# Shaping a minibinder for a bacterial DGQHR domain-containing protein

The starting design is an 84-residue minibinder that rests its second and third helices against a bacterial DGQHR domain-containing protein. All structures and outcomes here are computed predictions, not measurements.

Target sequence: MTYLAVCAQQSSEHQVLSFAATAADVLRFASIERIGRDAQGELRGFQRPQVAAHIREIRDYLEHPNSVLPNPIVVAFTDHVTVEDAGGGVIRLSIDISSGIPGLVVDGQQRLSALAEVDRDFQIFVSALICRDEAELRRQFVLINNTKPLPKSMIYELLPTVDNLPPRLSRRSVASDLTARLNFENTALKGYIKQHTCPEGIIADTVMQRIIMESLTNGVMREMIRSPKGVERCVRLVSNFFEAVKKVWPEAWHGQKPATSRLLHGAGIQAMGDVMEVLAQRSEARSVEDFREGLECLKHKTAWTSGEWELSGEIRRWNSLQNVNRDIALLKHYLIAIVKADQRKRRKAAPKHPLEPQAGTA

Starting binder: MVSVKAYDEIIEYLRELKLFVPHDDMDQVIELFEDKRNNAAEGHPYTIEEVLELLGDVPTDDPEFKETIKYLQKEVDRIARRLN

In silico complex, binder last:
């Protein structure tokens, strides 16, 4: 297949070409490699899973008169393409489809799928990236999507498969791996986390990663991750904590969703992340029973599915709490105050350990 | 007071916008409005000023999305005031 394209001169190692094509033509020279997990839980592919509801939404828009899609489909090639200077800043791009589909869709999968379903001769811009090899293609995919409007959770799910990450993304890669293990392995959170590879999950991936990142940076996991079997120990810590949560509040957890239980809501999950840290650091909780004992003081002082919260002198209906900074902070402070008061009562009953650090705060 | 009808229109606007500006923090914004719609349907509506304050307090560490939130506050305010 042959196209006349314009070249954007960006670097000597990359050619970026722009041309117009129909969705039917794009699908002849570029494939959608959907991200998923195999039976071992390992990531495969580069693209988010197609979600029929998202494709239907785009298709319905495209059926309106005067609809436009100015954003290009991004396609990458590593071989089976040749470029020839056609003069005047124009490039002749030749794509060899005789041996199969040589290109990979890097961005615009949902738009491309929707366009293929519409019975119209609708052209879209294509941005073609010619890469030296698969490692460079993978690197460019991560970099492009990290600086473009694409769901961060999808980028984070791919991070463990990418080498030579900046330090900030390296910690994010660890957090993403821990989150995936919690969702795939035999843990208290198996199947509960909404990921592109697990769309039936009910806890936002970004909420779980935020809890884990905080612990890796300033919490108990900072040292634990560096210890022998550190990854396994961190997975067990979080799993044991949420197993204890399920035991204390089985009715607020089982058969519930964020709209019906604030325990499963982003506000509740984030607040409980801080409760886990307080128990793990101040009372050295590790086992399911350790956490269950530490949580007992909260059992009858929480309004996860009904009733009211009293937060800093403000009365709040149980489902008025939102995943916003103020409500998360109010809930954290309330829960932590109760847990810390209980820990002080326990230390008063057993004052035999002067070598242990006291929970002194300024 | 923001009505159930106003929330439905705002949610539809946000879902359409997400098709062209896909960001996972958009899901949190949509979920916020779905929660407030349900509160209004249960007889607990919020004022537009309260809703805009909540929208501005959505947790994000993305500076570009913080600018998007400011844009969304203007659009939500416009939609809600048109519907009274």
């Amino acid at each position: 297949m042959t196209y006349l394209a314009v070249c954007a001169q960006q670097s000597s190692e990359h050619q970026v070409l722009s041309f117009a094509a129909t969705a039917a033509d794009v699908l002849r020279f570029a494939s959608i490699e959907r991200i998923g997990r195999d039976a071992q839980g390992e990531l495969r592919g580069f693209q988010r899973p197609q979600v029929a509801a998202h494709i239907r939404e785009i298709r319905d828009y495209l059926e309106h008169p005067n609809s436009v899609l100015p954003n290009p489909i991004v396609v990458a090639f590593t071989d089976h393409v040749t470029v020839e200077d056609a003069g005047g800043g124009v490039i002749r791009l030749s794509i060899d489809i005789s041996s199969g589909i040589p290109g990979l869709v890097v961005d615009g999968q949902q738009r491309l799928s929707a366009l293929a379903e519409v019975d119209r001769d609708f052209q879209i811009f294509v941005s073609a990236l010619i890469c030296r090899d698969e490692a460079e293609l993978r690197r460019q995919f991560v970099l492009i999507n990290n600086t473009k409007p694409l769901p961060k959770s999808m980028i984070y799910e791919l991070l463990p498969t990418v080498d030579n990450l900046p330090p900030r993304l390296s910690r994010r890669s660890v957090a993403s791996d821990l989150t995936a293990r919690l969702n795939f392995e035999n843990t208290a959170l198996k199947g509960y986390i909404k990921q592109h590879t697990c769309p039936e999950g009910i806890i936002a991936d970004t909420v779980m990663q935020r809890i884990i990142m905080e612990s890796l940076t300033n919490g108990v996991m900072r040292e634990m991750i560096r210890s022998p079997k550190g990854v396994e120990r961190c997975v067990r810590l979080v799993s044991n904590f949420f197993e204890a949560v399920k035991k204390v509040w089985p009715e607020a957890w089982h058969g519930q969703k964020p709209a019906t239980s604030r325990l499963l809501h982003g506000a509740g999950i984030q607040a409980m992340g801080d409760v886990m840290e307080v128990l793990a650091q101040r009372s050295e909780a590790r086992s399911v029973e350790d956490f269950r004992e530490g949580l007992e003081c909260l059992k009858h002082k929480t309004a996860w599915t009904s009733g009211e919260w009293e937060l800093s002198g403000e009365i709040r209906r149980w489902n008025s709490l939102q995943n916003v900074n103020r409500d998360i902070a109010l809930l954290k402070h309330y829960l932590i105050a109760i847990v810390k008061a209980d820990q002080r009562k326990r230390r008063k009953a057993a004052p035999k350990h002067p070598l242990e650090p006291q929970a002194g705060t300024a | 007071m923001v009505s159930v009808k106003a929330y439905d229109e705002i949610i539809e606007y946000l879902r359409e916008l997400k098709l062209f500006v896909p960001h996972d923090d958009m899901d949190q914004v949509i979920e916020l409005f779905e929660d407030k719609r349900n509160n209004a349907a249960e007889g607990h509506p919020y004022t537009i000023e309260e809703v805009l304050e909540l929208l501005g307090d959505v947790p994000t560490d993305d500076p570009e999305f913080k600018e998007t939130i400011k844009y969304l506050q203007k659009e939500v305010d416009r939609i809600a005031r048109r519907l009274n």

Along helix 2, the binder's Asp24 meets target Lys152 and Ser153, while its Asp35 forms a salt bridge with target Arg262. Leu32, Leu54, Asp57 and Pro59 of the binder line the target's Gln322–Arg326 stretch.

Each trial mutates the template, meaning the best design so far. Residues belong to the binder unless marked as the target's.

## Helix 2 and its flanking loops

Q: Trial 1 puts leucine in place of Val21, leucine in place of Lys36 and tyrosine in place of His44. Val21 has no lasting contact, Lys36 leans on target Gln322, and His44 touches and hydrogen-bonds to target Arg317. If built, would this variant be predicted to beat the template at binding the target?

A: Most likely, yes, and it becomes the template. In a shifted pose, Leu21 stays free, Leu36 meets target Gln322, and Tyr44 rests against target Arg317 without the hydrogen bond. Removing a positive charge near an arginine-rich surface may help, but no mutation can be credited alone.

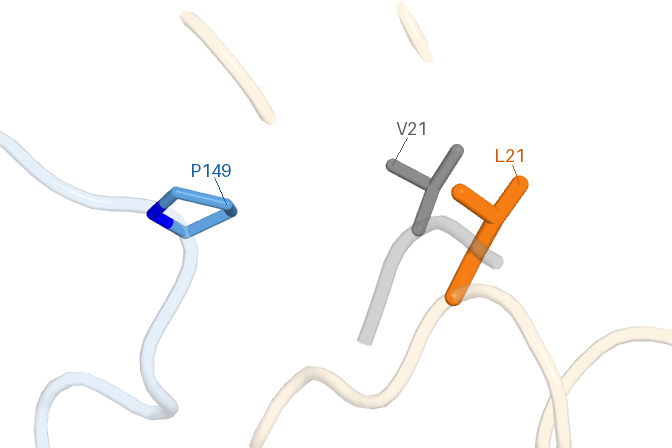
Leucine in place of Val21 near target Pro149, with the old side chain gray, the new one orange and the target blue. The close-ups each come from a single predicted structure, whose polar contacts are dashed; the description keeps to bonds found in a majority of the models.

Q: Trial 2 puts valine in place of Asp24, glutamate in place of Tyr44 and serine in place of Tyr46. Asp24 contacts target Ser153 and Thr206, Tyr44 meets target Arg317, and Tyr46 grazes target Ser320 and Gln322. Would predicted binding be weaker or stronger?

A: Far weaker, by prediction, so the template stays. The variant cannot be placed reliably. Valine cannot make Asp24's hydrogen bond to the target backbone, but losing either tyrosine could also matter.

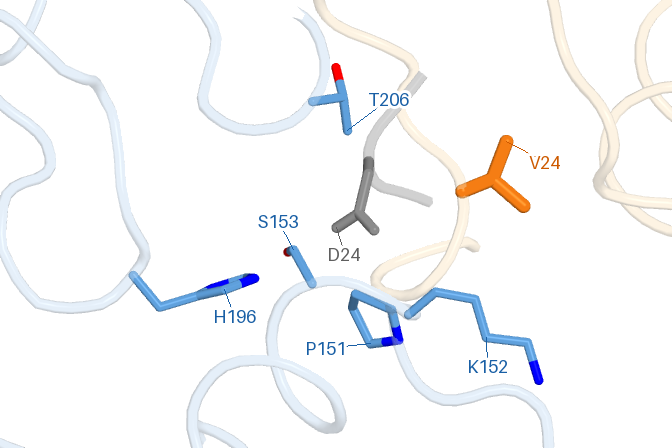
Valine in place of Asp24, overlaid on the template's pose beside target Lys152, Ser153 and Thr206.

## The edge along helices 1 and 2

Q: Trial 3 puts isoleucine in place of Phe20 and glycine in place of Gln28. Phe20, in helix 1, has no regular partner, while Gln28 hydrogen-bonds to target Asn323. Is the binder expected to engage more strongly?

A: No, about as strongly by prediction, and the template stands. The pose shifts, with Ile20 brushing target Ile35 and Asn145, and Gly28 just reaching target Asn323. Gln28's hydrogen bond appears dispensable.

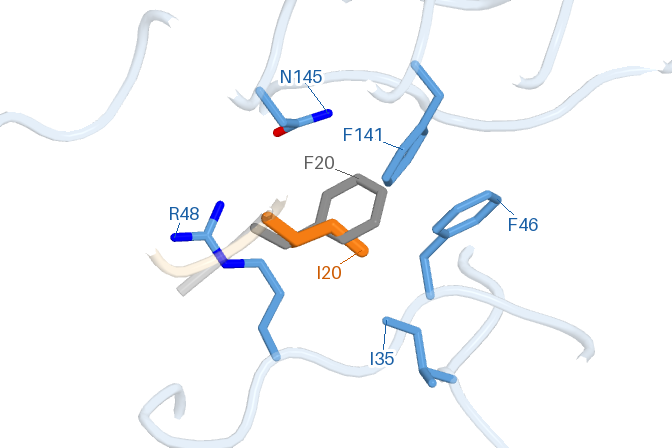
Isoleucine in place of Phe20, with target Ile35, Arg48 and Asn145.

Q: Trial 4 puts leucine in place of the unengaged Phe20, serine in place of Gln28 and glutamine in place of Asn39. Gln28 hydrogen-bonds to target Asn323, and Asn39 to target Arg317 and Asn319. Is this predicted to make a weaker binder?

A: No, predicted binding is essentially unchanged, and nothing is kept. Leu20 meets target Arg48, Leu17 meets target Pro49, and Ser28 only skims target Asn323. Gln39 preserves both hydrogen bonds, probably because it offers the same amide group.

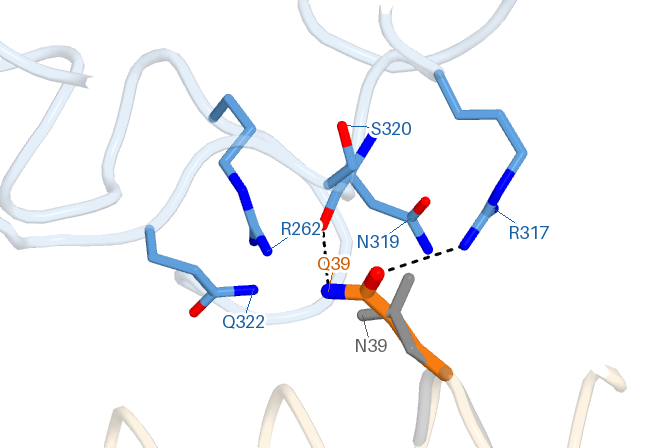
Glutamine in place of Asn39, with target Arg317 and Asn319.

Q: Trial 5 puts phenylalanine in place of Tyr13 and lysine in place of Leu19, both in helix 1. Tyr13 lacks a stable contact, and Leu19 grazes target Val51. True or false: variant and template are expected to bind about equally?

A: True, as modelled, so the template remains. Lys19 brushes target Lys148, and Asp24 leaves target Thr206. Both mutated sites seem too peripheral to matter much.

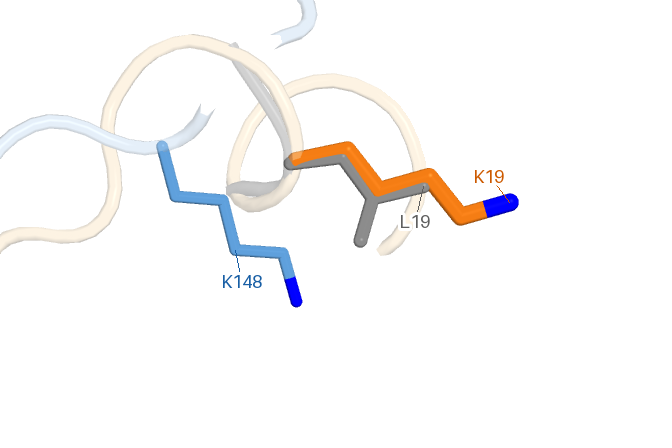
Lysine in place of Leu19, with target Lys148.

Q: Trial 6 puts phenylalanine in place of Leu19 and histidine in place of Asp24. Leu19 skims target Val51, while Asp24 meets target Ser153 and Thr206. How is modelled binding affected?

A: Hardly at all, by prediction, and neither mutation is kept. Phe19 grazes target His54, and His24 lies against target Lys152, Tyr156 and Thr206. These ring contacts, plus a salt bridge from Asp61 to target Arg172, may offset the lost hydrogen bond.

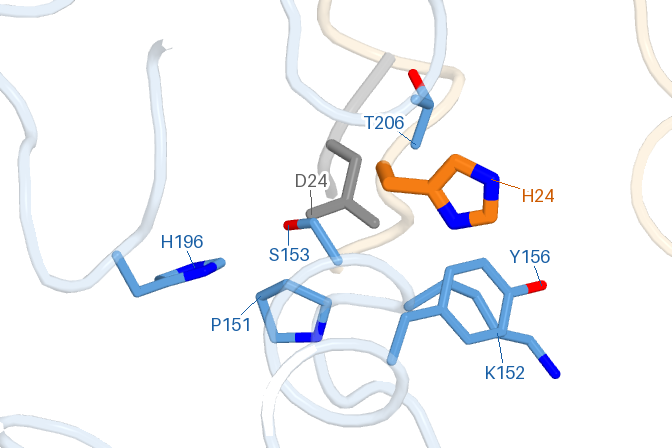
Histidine in place of Asp24, with target Lys152, Tyr156 and Thr206.

## The length of helix 2

Q: Trial 7 puts leucine in place of Asp24, isoleucine in place of Asn38 and aspartate in place of Tyr46. Asp24 hydrogen-bonds to target Ser153, Asn38 grazes target Ala259, and Tyr46 skims target Ser320 and Gln322. If built, would this variant be expected to beat the template?

A: Probably not; it is predicted to fall far short and is dropped. No dependable pose emerges. As in trial 2, a greasy residue at position 24 accompanies a small polar one at 46, so either could be responsible, as could Ile38.

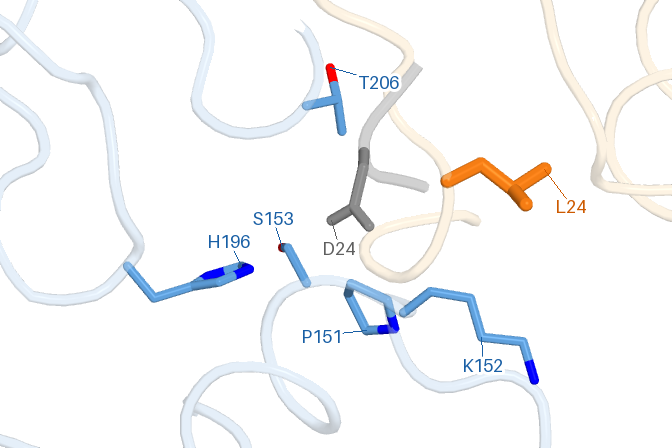
Leucine in place of Asp24, overlaid on the template's pose beside target Lys152, Ser153 and Thr206.

Q: Trial 8 puts glycine in place of Asp27 and glutamate in place of Asp35. Asp27 brushes target Lys194, while Asp35 pairs with target Arg262 and hydrogen-bonds to target His265. Would computed binding be weaker or stronger?

A: Much weaker, as modelled, and the template holds. The variant's placement is uncertain. Glutamate keeps the charge but may be too long for this site, and glycine may loosen the helix.

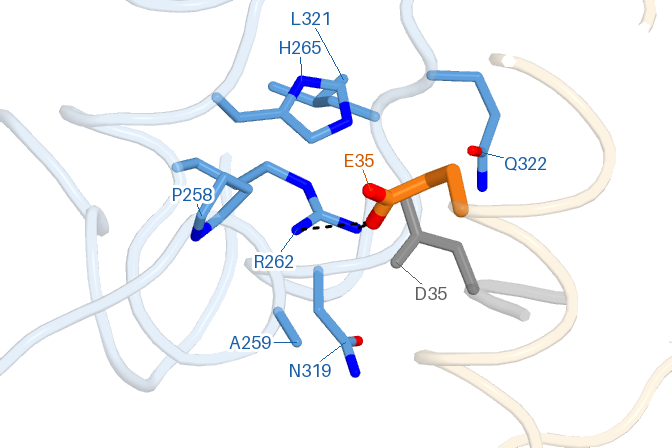
Glutamate in place of Asp35, with target Arg262 and His265.

## Around the target's Arg316–Arg326 stretch

Q: Trial 9 puts isoleucine in place of Pro22, a loop residue without lasting contacts, and glutamine in place of Asp57. From helix 3, Asp57 rests on target Val324 and hydrogen-bonds to target Asn325 and Arg326. Is the binder expected to engage more strongly?

A: No, less strongly by prediction, so neither is kept. Gln57 retains its own backbone bonds but loses the side-chain bonds to target Asn325. That loss may outweigh Ile22 reaching target Pro149 and new salt bridges to target Arg172 and Lys152.

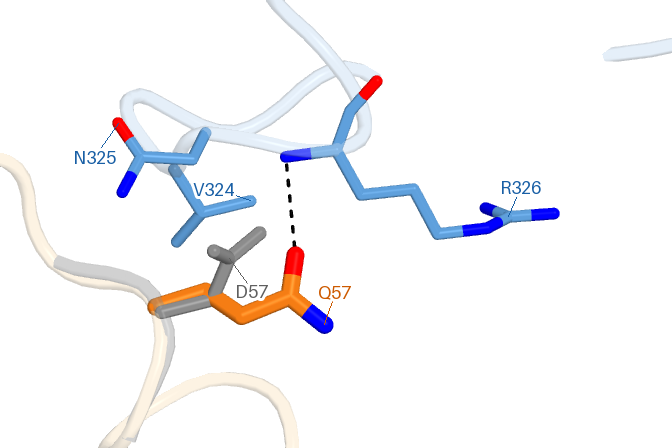
Glutamine in place of Asp57, with target Val324, Asn325 and Arg326.

Q: Trial 10 puts asparagine in place of Leu36 and glutamine in place of Pro59. Leu36 sits against target Gln322, and the loop residue Pro59 against target Asn323 and Val324. Is this predicted to make a weaker binder?

A: Yes, weaker as modelled, and the template stays. Asn36 hydrogen-bonds to target Gln322 and Gln59 to target Arg210, but the pose shifts and Leu54 leaves target Val324. The new polar bonds apparently cannot replace close nonpolar contact.

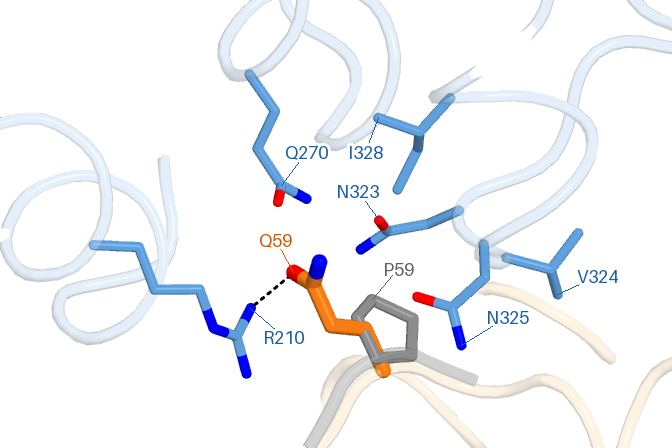
Glutamine in place of Pro59, with target Arg210, Asn323 and Val324.

Q: Trial 11 puts methionine in place of the unengaged Pro22, serine in place of Asp35 and histidine in place of Glu42. On helix 2, Asp35 holds target Arg262 and His265, and Glu42 holds target Arg317 and Asn319. True or false: variant and template are expected to bind about equally?

A: False; the variant is predicted to bind far worse and is discarded. In a shifted pose, Met22 touches target Pro149, Ser35 hydrogen-bonds to target Arg262 and Gln322, and His42 finds no regular partner. Losing the salt bridges to both arginines is the likely cost.

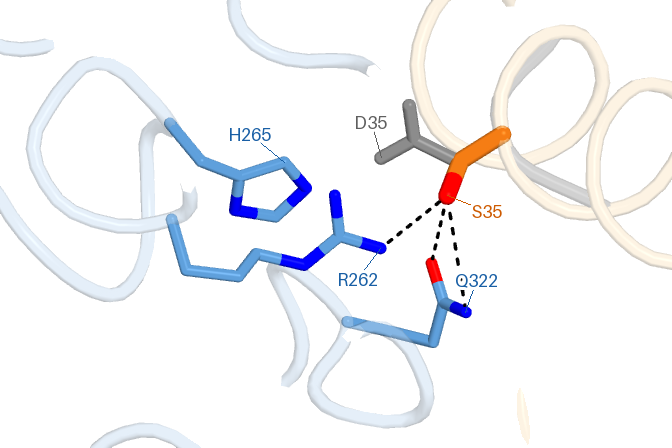
Serine in place of Asp35, with target Arg262, His265 and Gln322.

Q: Trial 12 puts tryptophan in place of Leu54 and isoleucine in place of Val58. Leu54, in helix 3, leans on target Val324, while Val58 skims target Asn323 through Asn325. How is computed binding affected?

A: Very little, by prediction, so the template remains. The binder shifts, Trp54 spans target Gln322 and Val324, and Ile58 stays marginal. Asp62 pairs with target Lys152 while Asp24 leaves target Thr206, so gains and losses may cancel.

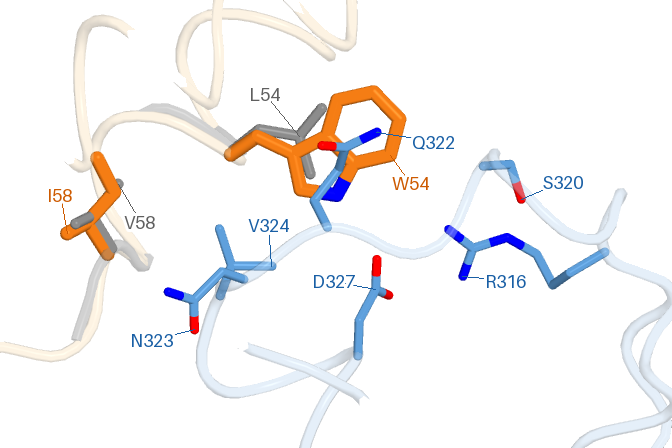
Tryptophan in place of Leu54 and isoleucine in place of Val58, with target Gln322, Asn323 and Val324.

Q: Trial 13 puts arginine in place of Tyr46 and methionine in place of Leu54. Tyr46 grazes target Ser320 and Gln322, and Leu54 meets target Val324. If built, would this variant be expected to beat the template?

A: Most likely, yes, and it becomes the template. Arg46 hydrogen-bonds to the backbone of target Ser320, despite the like charge of target Arg316 nearby, and Met54 settles against target Gln322. The shifted pose joins Pro22, Asn39 and Asp62 to target Pro151, Gln322 and Lys152, respectively. The flexible side chains may seat the binder better, though their effects cannot be separated.

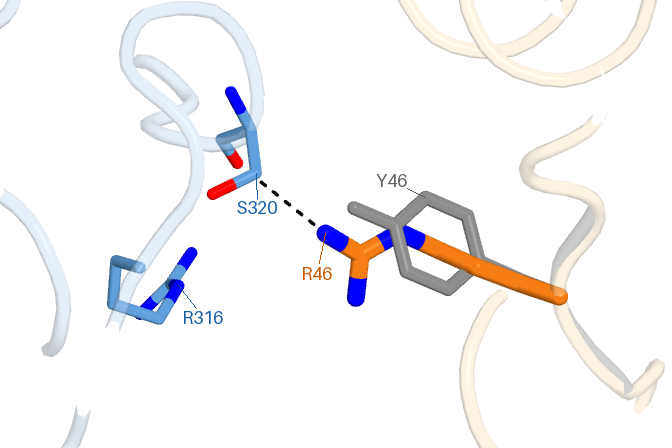
Arginine in place of Tyr46, with target Arg316 and Ser320.

Q: Trial 14 puts valine in place of the unengaged Phe20, arginine in place of Gln28 and valine in place of Arg46. Gln28 hydrogen-bonds to target Asn323, and Arg46 to target Ser320. Would predicted binding be weaker or stronger?

A: Weaker, as computed, so the template stands. Arg28 hydrogen-bonds to target Thr206, neither valine holds a contact, and Leu36 and Asn39 leave target Gln322 as the pose shifts. Since smaller replacements for Gln28 are tolerated, Arg28's bulk and charge, or the loss of Arg46, may be responsible.

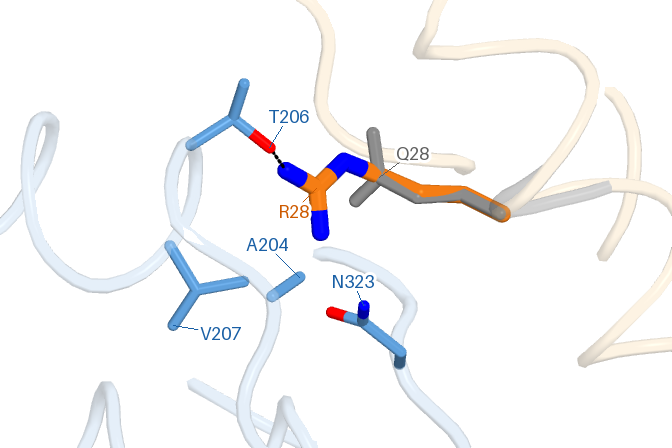
Arginine in place of Gln28, with target Thr206 and Asn323.

## The whole interface

The best design comes from trial 13 and carries Leu21, Leu36, Tyr44, Arg46 and Met54. It is predicted to bind far better than the start, with a confidently modelled interface.

Final binder: MVSVKAYDEIIEYLRELKLFLPHDDMDQVIELFEDLRNNAAEGYPRTIEEVLEMLGDVPTDDPEFKETIKYLQKEVDRIARRLN

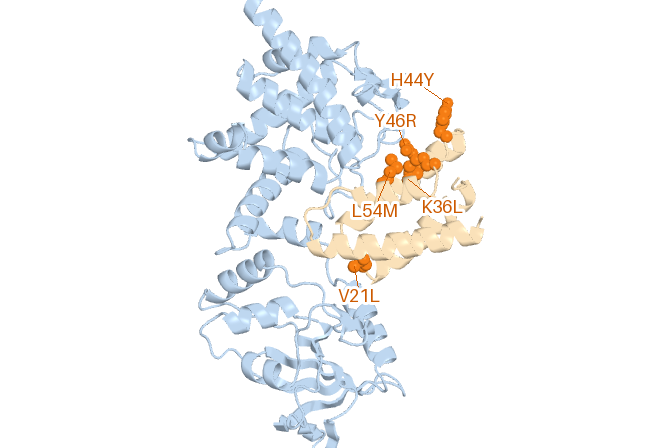
The final complex, with the target pale blue, the binder pale orange and side chains that differ from the start as orange spheres.

The predictions favor aspartate at binder position 35, facing target Arg262 and His265, and at 57, facing target Asn325 and Arg326, along with glutamate at 42 near target Asn319. They favor nonpolar side chains at 32, 36, 54 and 59 around target Gln322 through Val324, an aromatic ring at 44, and a long hydrogen-bond donor at 46. Position 24, beside target Lys152, accepts aspartate or histidine, and the sampled helix 1 positions seem permissive.

They disfavor lengthening or neutralizing Asp35, replacing Asp57 with glutamine, making positions 36 and 59 polar, and pairing an aliphatic residue at 24 with a small one at 46. Each warning rests on combined mutations, so none isolates a single cause.